# Reading a nanobody interface, mutation by mutation

The surface covered by this nanobody combined a helix, several strands and their neighbouring loops, with hydrophobic side chains lying among polar and charged ones. It belonged to an Activator of Hsp90 ATPase homologue 1/2-like C-terminal domain-containing protein from Actinomycetes. All structures and binding effects here were computed, not measured, and may be mistaken.

Target sequence: MTETTYEVNISRYFDAAPELVYRAFTDPEQLAQWFGPLMFVVPIDTVDVDVRPGGHWKLTMVGKDNPEWRAPINATFTEVVENQLIVGYETAESIPGIEDGTQMSLSIEFIPEGDGTRLELRQGPFPEQMREMSELGWSQSFYKLDALLATPPQFRNTPVEDAS

Starting nanobody: EVQLVESGGGLVQPGGSLRLSCAASDYISSMIMIGWYRQAPGKGREFVAAILFFGYIAYADSVKGRFTISRDNSKNTVYLQMNSLRAEDTAVYYCAARPLLDYDRLYWGQGTQVTVSS

Modelled complex:
């Protein structure tokens, strides 16, 4: 019997040129600023990216106030078209509801739209509940990414101050 | 607001097993973290195990290999299977959760007592 699996599909506009959005996914210092749900941070010393087919995309998300909450990502690129497309996979290990050794793919297209970028993200396969969590997690990450991309270039590696 | 109700605590001999349950009032698939902490007499609350976003699992070093966290989404319940129990595992075990959409707050259950003694 084949278990039903799901795929995350996200279409999102960013008010930044495709090369800027693409760089946010491939530059370690930018990744450390925006990636992950809001209660997680990415220590820069965990980020290791080799942007080429067969290269790696590694980082660890760590609980902001809970250092035992560690979520390492160790993905491999399968296709890279500069400023246009990233395809890769992560091999599942010890993830509830997913058989160990399952390749979970991620595909991101950076499509010019007006003066900005239409990001088309596809990720899976997932059990039903994991798909919903993935969508929510991307939503929180993309909130941080919007803030990063709205920051003038001279301030991009500095946290955005709260307007309190 | 998230309500968390633990059950399954009790008295057990060293080397024994117990399974704790945590029923949640909100979808566990919407949690950035749901899991277990424990507090022994005279000590602070310490992390035991959690299911994080995307289903990543974290364990405290002291319980790795002996405890297993799992979930049943159809019952909206998280479990902690505790094997090879030791006297030092004696504590009140608390379910804890942090919703993705209410990330500023860690919600707690009322706790369930686990006592490991001869």

Residues are numbered sequentially along each chain, not by an antibody scheme. Each candidate was made from the current lead, initially the starting nanobody, and compared with it. Mutations always refer to the binder, whose three binding loops are CDR1, CDR2 and CDR3.

## 1. I32P

Introducing I32P was predicted to lower binding. In CDR1, I32 had rested against target M39 and F40, whereas the proline candidate could not be placed reliably. Proline restricts the backbone and removes its amide hydrogen, so it may have disturbed the loop as well as the hydrophobic contact. The mutation was dropped.

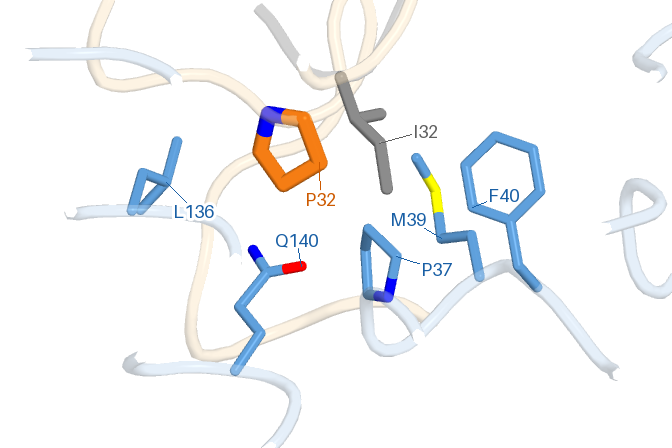
I32P beside target P37, M39 and F40, with the old side chain in gray, the new one in orange and target residues in blue. In every panel, a dashed line is a polar contact in that particular model; some don't hold up in repeat predictions, and the text doesn't count them.

## 2. F53V

The prediction for F53V was a neutral change. In CDR2, F53 had reached target P37, F40, M61, A71 and M133. The smaller valine kept P37, F40 and M61, while binder Y56 gained contact with target I73, which perhaps offset the loss. The starting nanobody remained the current lead.

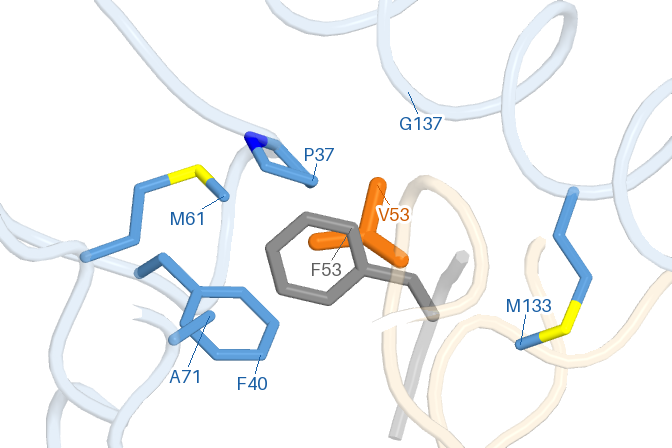
F53V among target P37, F40, M61, A71 and M133.

## 3. F54L

With F54L, the binder was expected to grip the target better. The CDR2 phenylalanine had lain against target M133 and S134 on the helix, while leucine only grazed target I95, F126, M130 and M133. These lighter contacts did not explain the gain, although a smaller hydrophobic side chain may have been easier to accommodate. This candidate became the current lead.

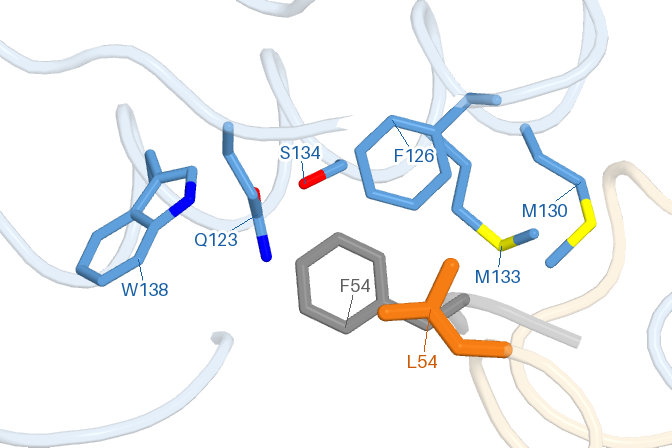
F54L near target F126, M130, M133 and S134.

## 4. M33Y

Introducing M33Y sharply lowered predicted binding. M33 in CDR1 had leaned on target W69, and the tyrosine candidate yielded no dependable model of the complex. Flexible methionine can mould itself to a tryptophan ring, which the bulkier, stiffer tyrosine may have been unable to do. M33 stayed.

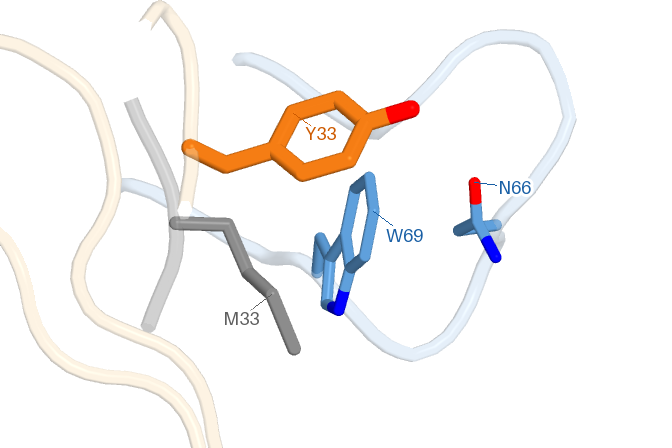
M33Y beside target N66 and W69.

## 5. L52F/L101F

For L52F/L101F, the computed result was a large setback. L52 in CDR2 had contacted target W69 and R70, while L101 in CDR3 had only brushed target L136. With both leucines enlarged, the binder's position became uncertain. Crowding was a plausible cause, but neither mutation could be blamed separately, and both were discarded.

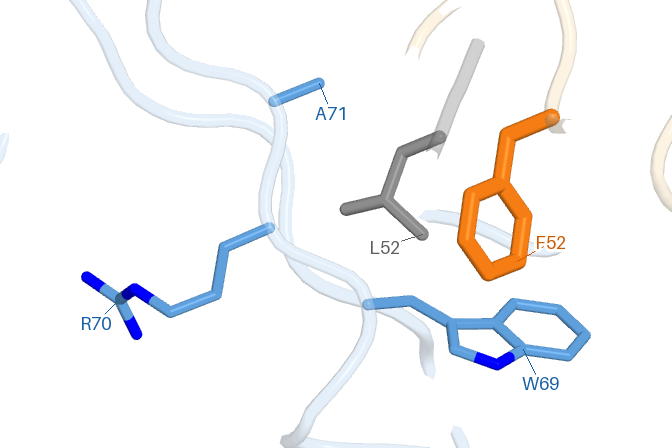
L52F beside target W69, R70 and A71.

## 6. L52P

With L52P, the binder's modelled grip was far worse. No trustworthy arrangement emerged to replace the one in which L52 met target W69 and R70. Proline probably lacked leucine's reach and may also have distorted CDR2 just ahead of binder F53 and L54. The current lead was unchanged.

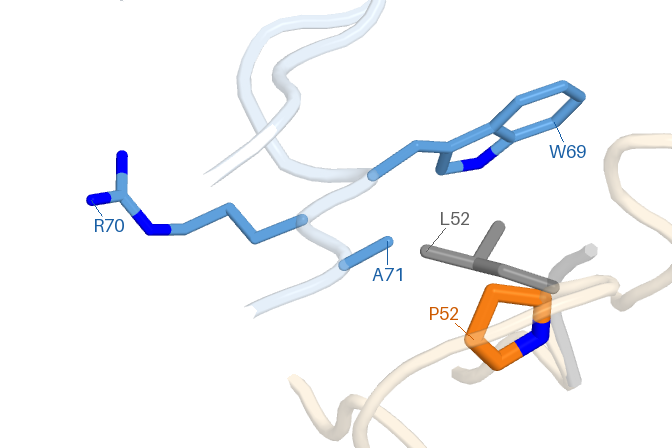
L52P beside target W69, R70 and A71.

## 7. S29G/L100M

Introducing S29G/L100M was predicted to raise binding. In CDR1, S29 had skimmed target Q129 and M133, and glycine kept only a faint touch on M133. In CDR3, L100 had rested on target L136, whereas methionine engaged both L136 and M133. Binder L54 also gained packing against target M133.

Methionine's longer, flexible chain may have followed the helix surface better, though glycine could also have helped by freeing CDR1. Their effects were not separated, and both joined F54L in the current lead.

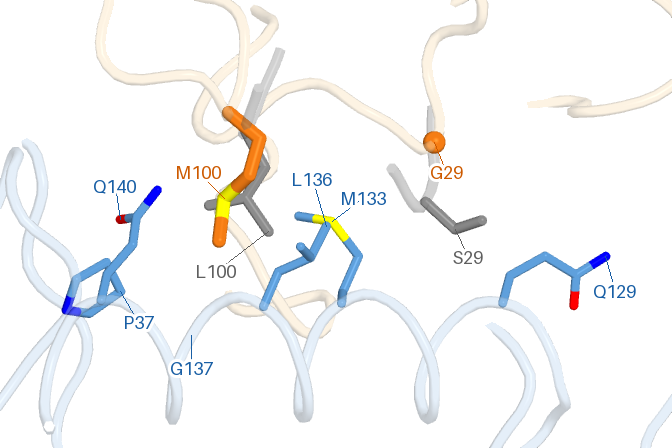
S29G/L100M near target Q129, M133, L136 and Q140.

## 8. I32L

I32L amounted to a predicted setback. Both isoleucine and leucine sat against target P37, M39 and F40, so the contacts did not account for the difference. Isoleucine branches closer to the backbone, a shape that may have suited this site better than either leucine or proline. I32 was retained.

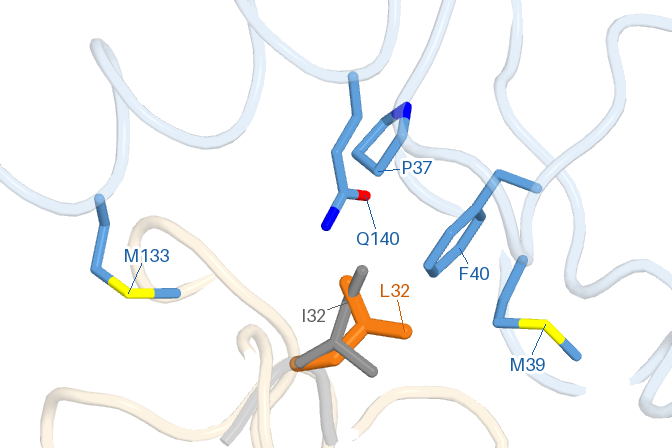
I32L against target P37, M39 and F40.

## 9. L54T

With L54T, the binder was expected to hold the target far less well. In the current lead, L54 lay against target M130, M133 and S134. Threonine made only glancing contact with target M61, A71, I95 and M130, and new packing between binder L52 and target A71 did not compensate. A short, polar side chain seemed poorly matched to this methionine-rich patch, and it was not kept.

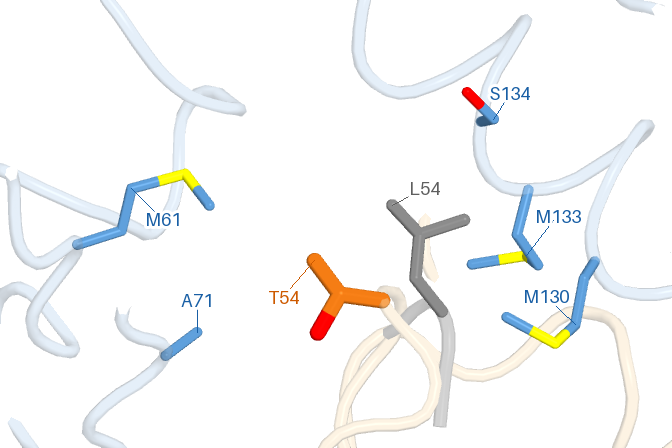
L54T among target M61, A71, M130, M133 and S134.

## 10. L54F

Introducing L54F, which restored the starting residue, lowered computed binding. Phenylalanine kept target M133 and S134 but lost M130, and binder L106 lost its contact with target W69. Leucine stayed, having now outperformed phenylalanine in two backgrounds. Together with the threonine result, this suggested a preference for a medium-sized hydrophobic side chain.

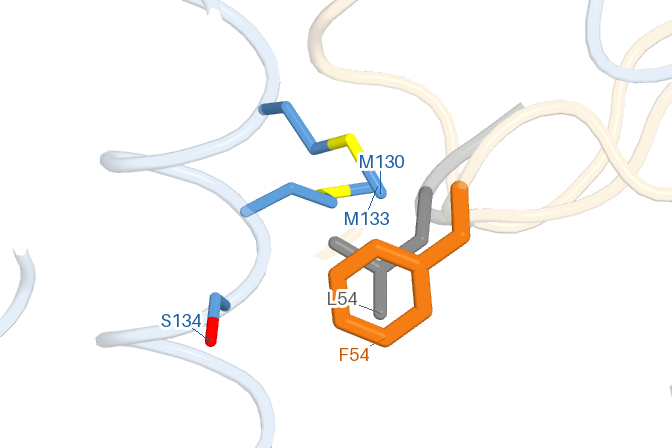
L54F beside target M130, M133 and S134.

## 11. Y27D/F53R

The modelled outcome of Y27D/F53R was a major setback. Y27 in CDR1 had contacted target Q129, and F53 had met target P37 and M133, but the candidate had no reliable placement. Putting a charged arginine in a hydrophobic patch was probably costly, although swapping the tyrosine ring for aspartate could also have mattered. Neither mutation was carried forward.

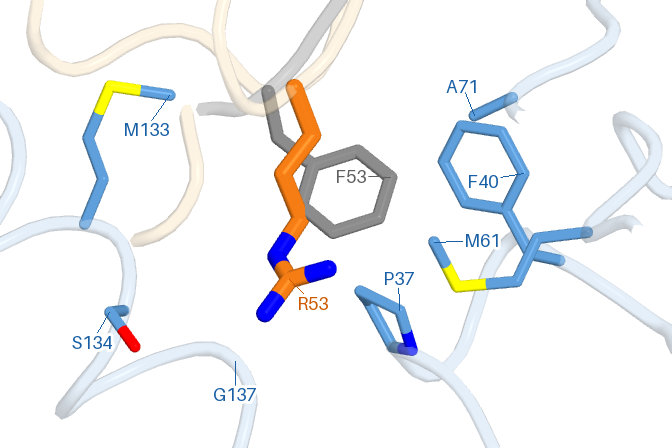
F53R among target P37, F40, M61 and M133.

## 12. F53M/Y56W

With F53M/Y56W, the predicted grip was much weaker. F53 had packed against target P37 and M133, while Y56, also in CDR2, had touched target A71 and hydrogen-bonded to target E90. The new complex was too uncertain to interpret. Tryptophan's extra bulk and missing hydroxyl offered one explanation, and loss of the F53 ring another. The current lead stood.

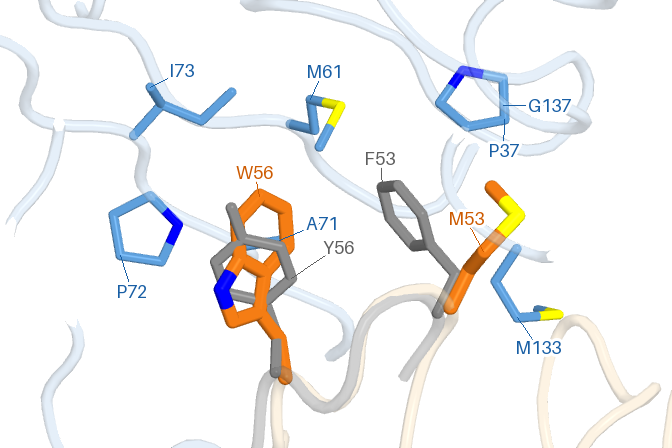
F53M/Y56W near target P37, M61, A71, P72 and M133.

## 13. S30I/L52A

Introducing S30I/L52A was predicted to reduce binding greatly. Position 30 in CDR1 stayed peripheral, with serine grazing target M133 and isoleucine grazing E132 and M133. Alanine at 52 kept target W69 but lost R70. Binder F47 and L106 also came away from W69, although binder Y56 gained a hydrogen bond to the backbone of target P72. Shortening L52 may have loosened the packing around W69, but S30I could not be excluded as a cause. Both were dropped.

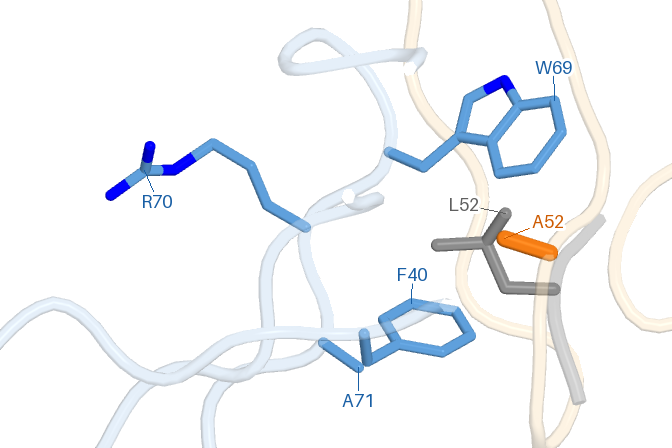
L52A beside target F40, W69, R70 and A71.

## 14. Y56K

Y56K came out as a large predicted improvement. Lysine preserved the contact with target A71, replaced tyrosine's hydrogen bond to target E90 with a salt bridge, and hydrogen-bonded to the backbone of target P72. Elsewhere, binder I51 gained contact with target P96, while binder L54 lost target M130.

Lysine seemed to suit both parts of this site: its hydrocarbon stem could lie on the alanine while its positive tip met the negative glutamate. This candidate became the current lead.

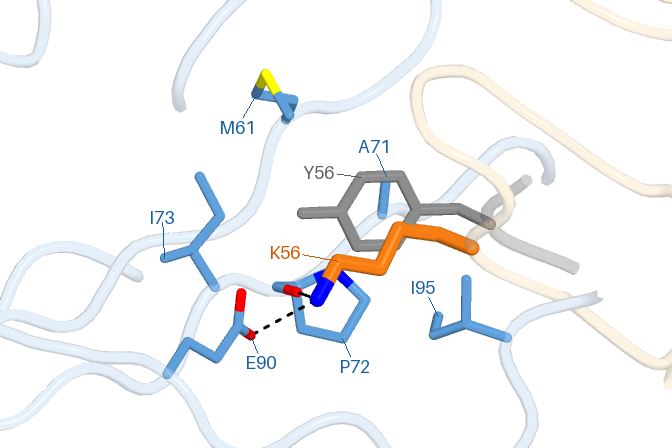
Y56K beside target A71, P72, I73 and E90.

## 15. F53L

With F53L, the binder was computed to grip far worse. Leucine retained target P37, F40 and M61 but lost the ring's contacts with M133 and G137 on the helix. Binder L52 gained target A71, and binder Y103 gained target Q140. Valine had also lost the helix contact in candidate 2 without an evident penalty, so shorter reach alone did not explain the result. The intervening mutations may have changed what this position tolerated. F53 stayed.

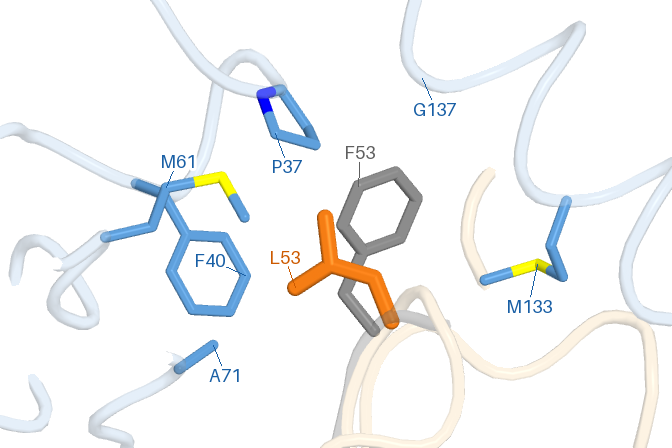
F53L among target P37, F40, M61, M133 and G137.

## 16. L52F/G55M

Introducing L52F/G55M lowered predicted binding steeply. Phenylalanine at 52 kept target W69 but lost R70. Nearby in CDR2, G55 had lightly touched target S94, I95, P96 and M130, whereas methionine settled on P96, and binder I51 and I57 lost their contacts there. Binder F53 traded target F40 for S134, and binder L54 regained target M130. The added bulk seemed to rearrange CDR2, with either mutation possibly responsible, and neither was kept.

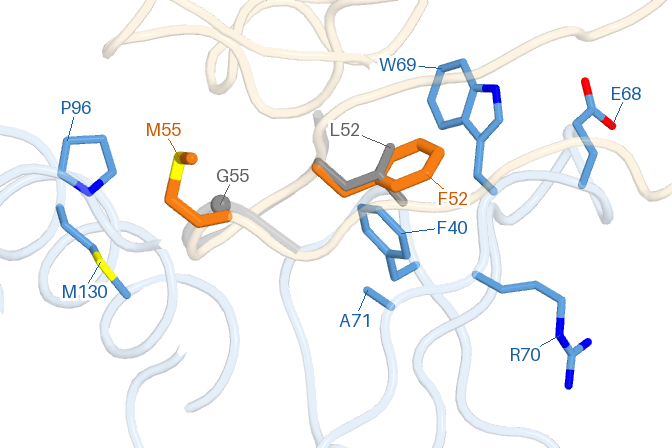
L52F/G55M near target W69, R70, P96 and M130.

## The best design and what this target wanted

The best design was candidate 14, which carried S29G/F54L/Y56K/L100M. It was predicted to bind far better than the starting nanobody, and its interface was modelled with confidence.

Final nanobody: EVQLVESGGGLVQPGGSLRLSCAASDYIGSMIMIGWYRQAPGKGREFVAAILFLGKIAYADSVKGRFTISRDNSKNTVYLQMNSLRAEDTAVYYCAARPMLDYDRLYWGQGTQVTVSS

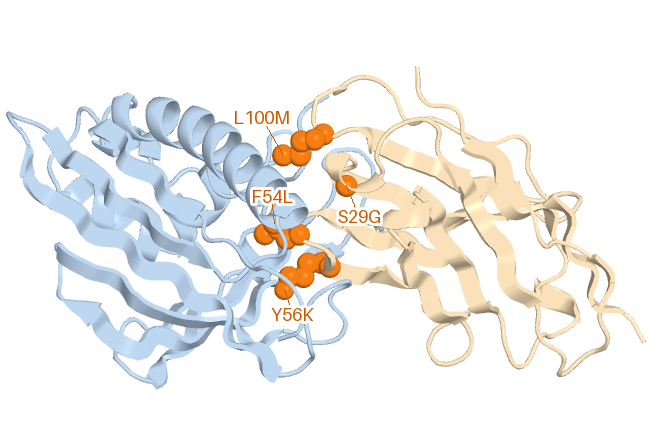
The whole final complex, with the target in pale blue, the binder in pale orange and side chains that differ from the start as orange spheres.

The predictions favored a broad hydrophobic interface with a well-placed positive charge. That charge was lysine at binder position 56, within reach of target E90 and the P72 backbone. Along the target helix, they favored leucine at binder position 54 over phenylalanine or threonine, and flexible methionine at 100, tested only together with glycine at 29.

Binder I32 covered target P37 and F40, while the ring of binder F53 linked that loop to the helix. Phenylalanine was the safest choice there, although valine was tolerated in the starting background. Target W69 was surrounded by binder M33, F47, L52, R98 and L106 and hydrogen-bonded to binder Y37. In this cluster, the predictions favored keeping methionine at 33 and leucine at 52, though only the proline replacement of L52 was tested alone.

They argued against proline at binder positions 32 and 52, tyrosine at 33 and, less directly, extra bulk at 52 and 55 or a charge at 53. Even the conservative I32L and F53L lowered predicted binding, suggesting that this surface needed side chains of a fitting shape as well as hydrophobic character.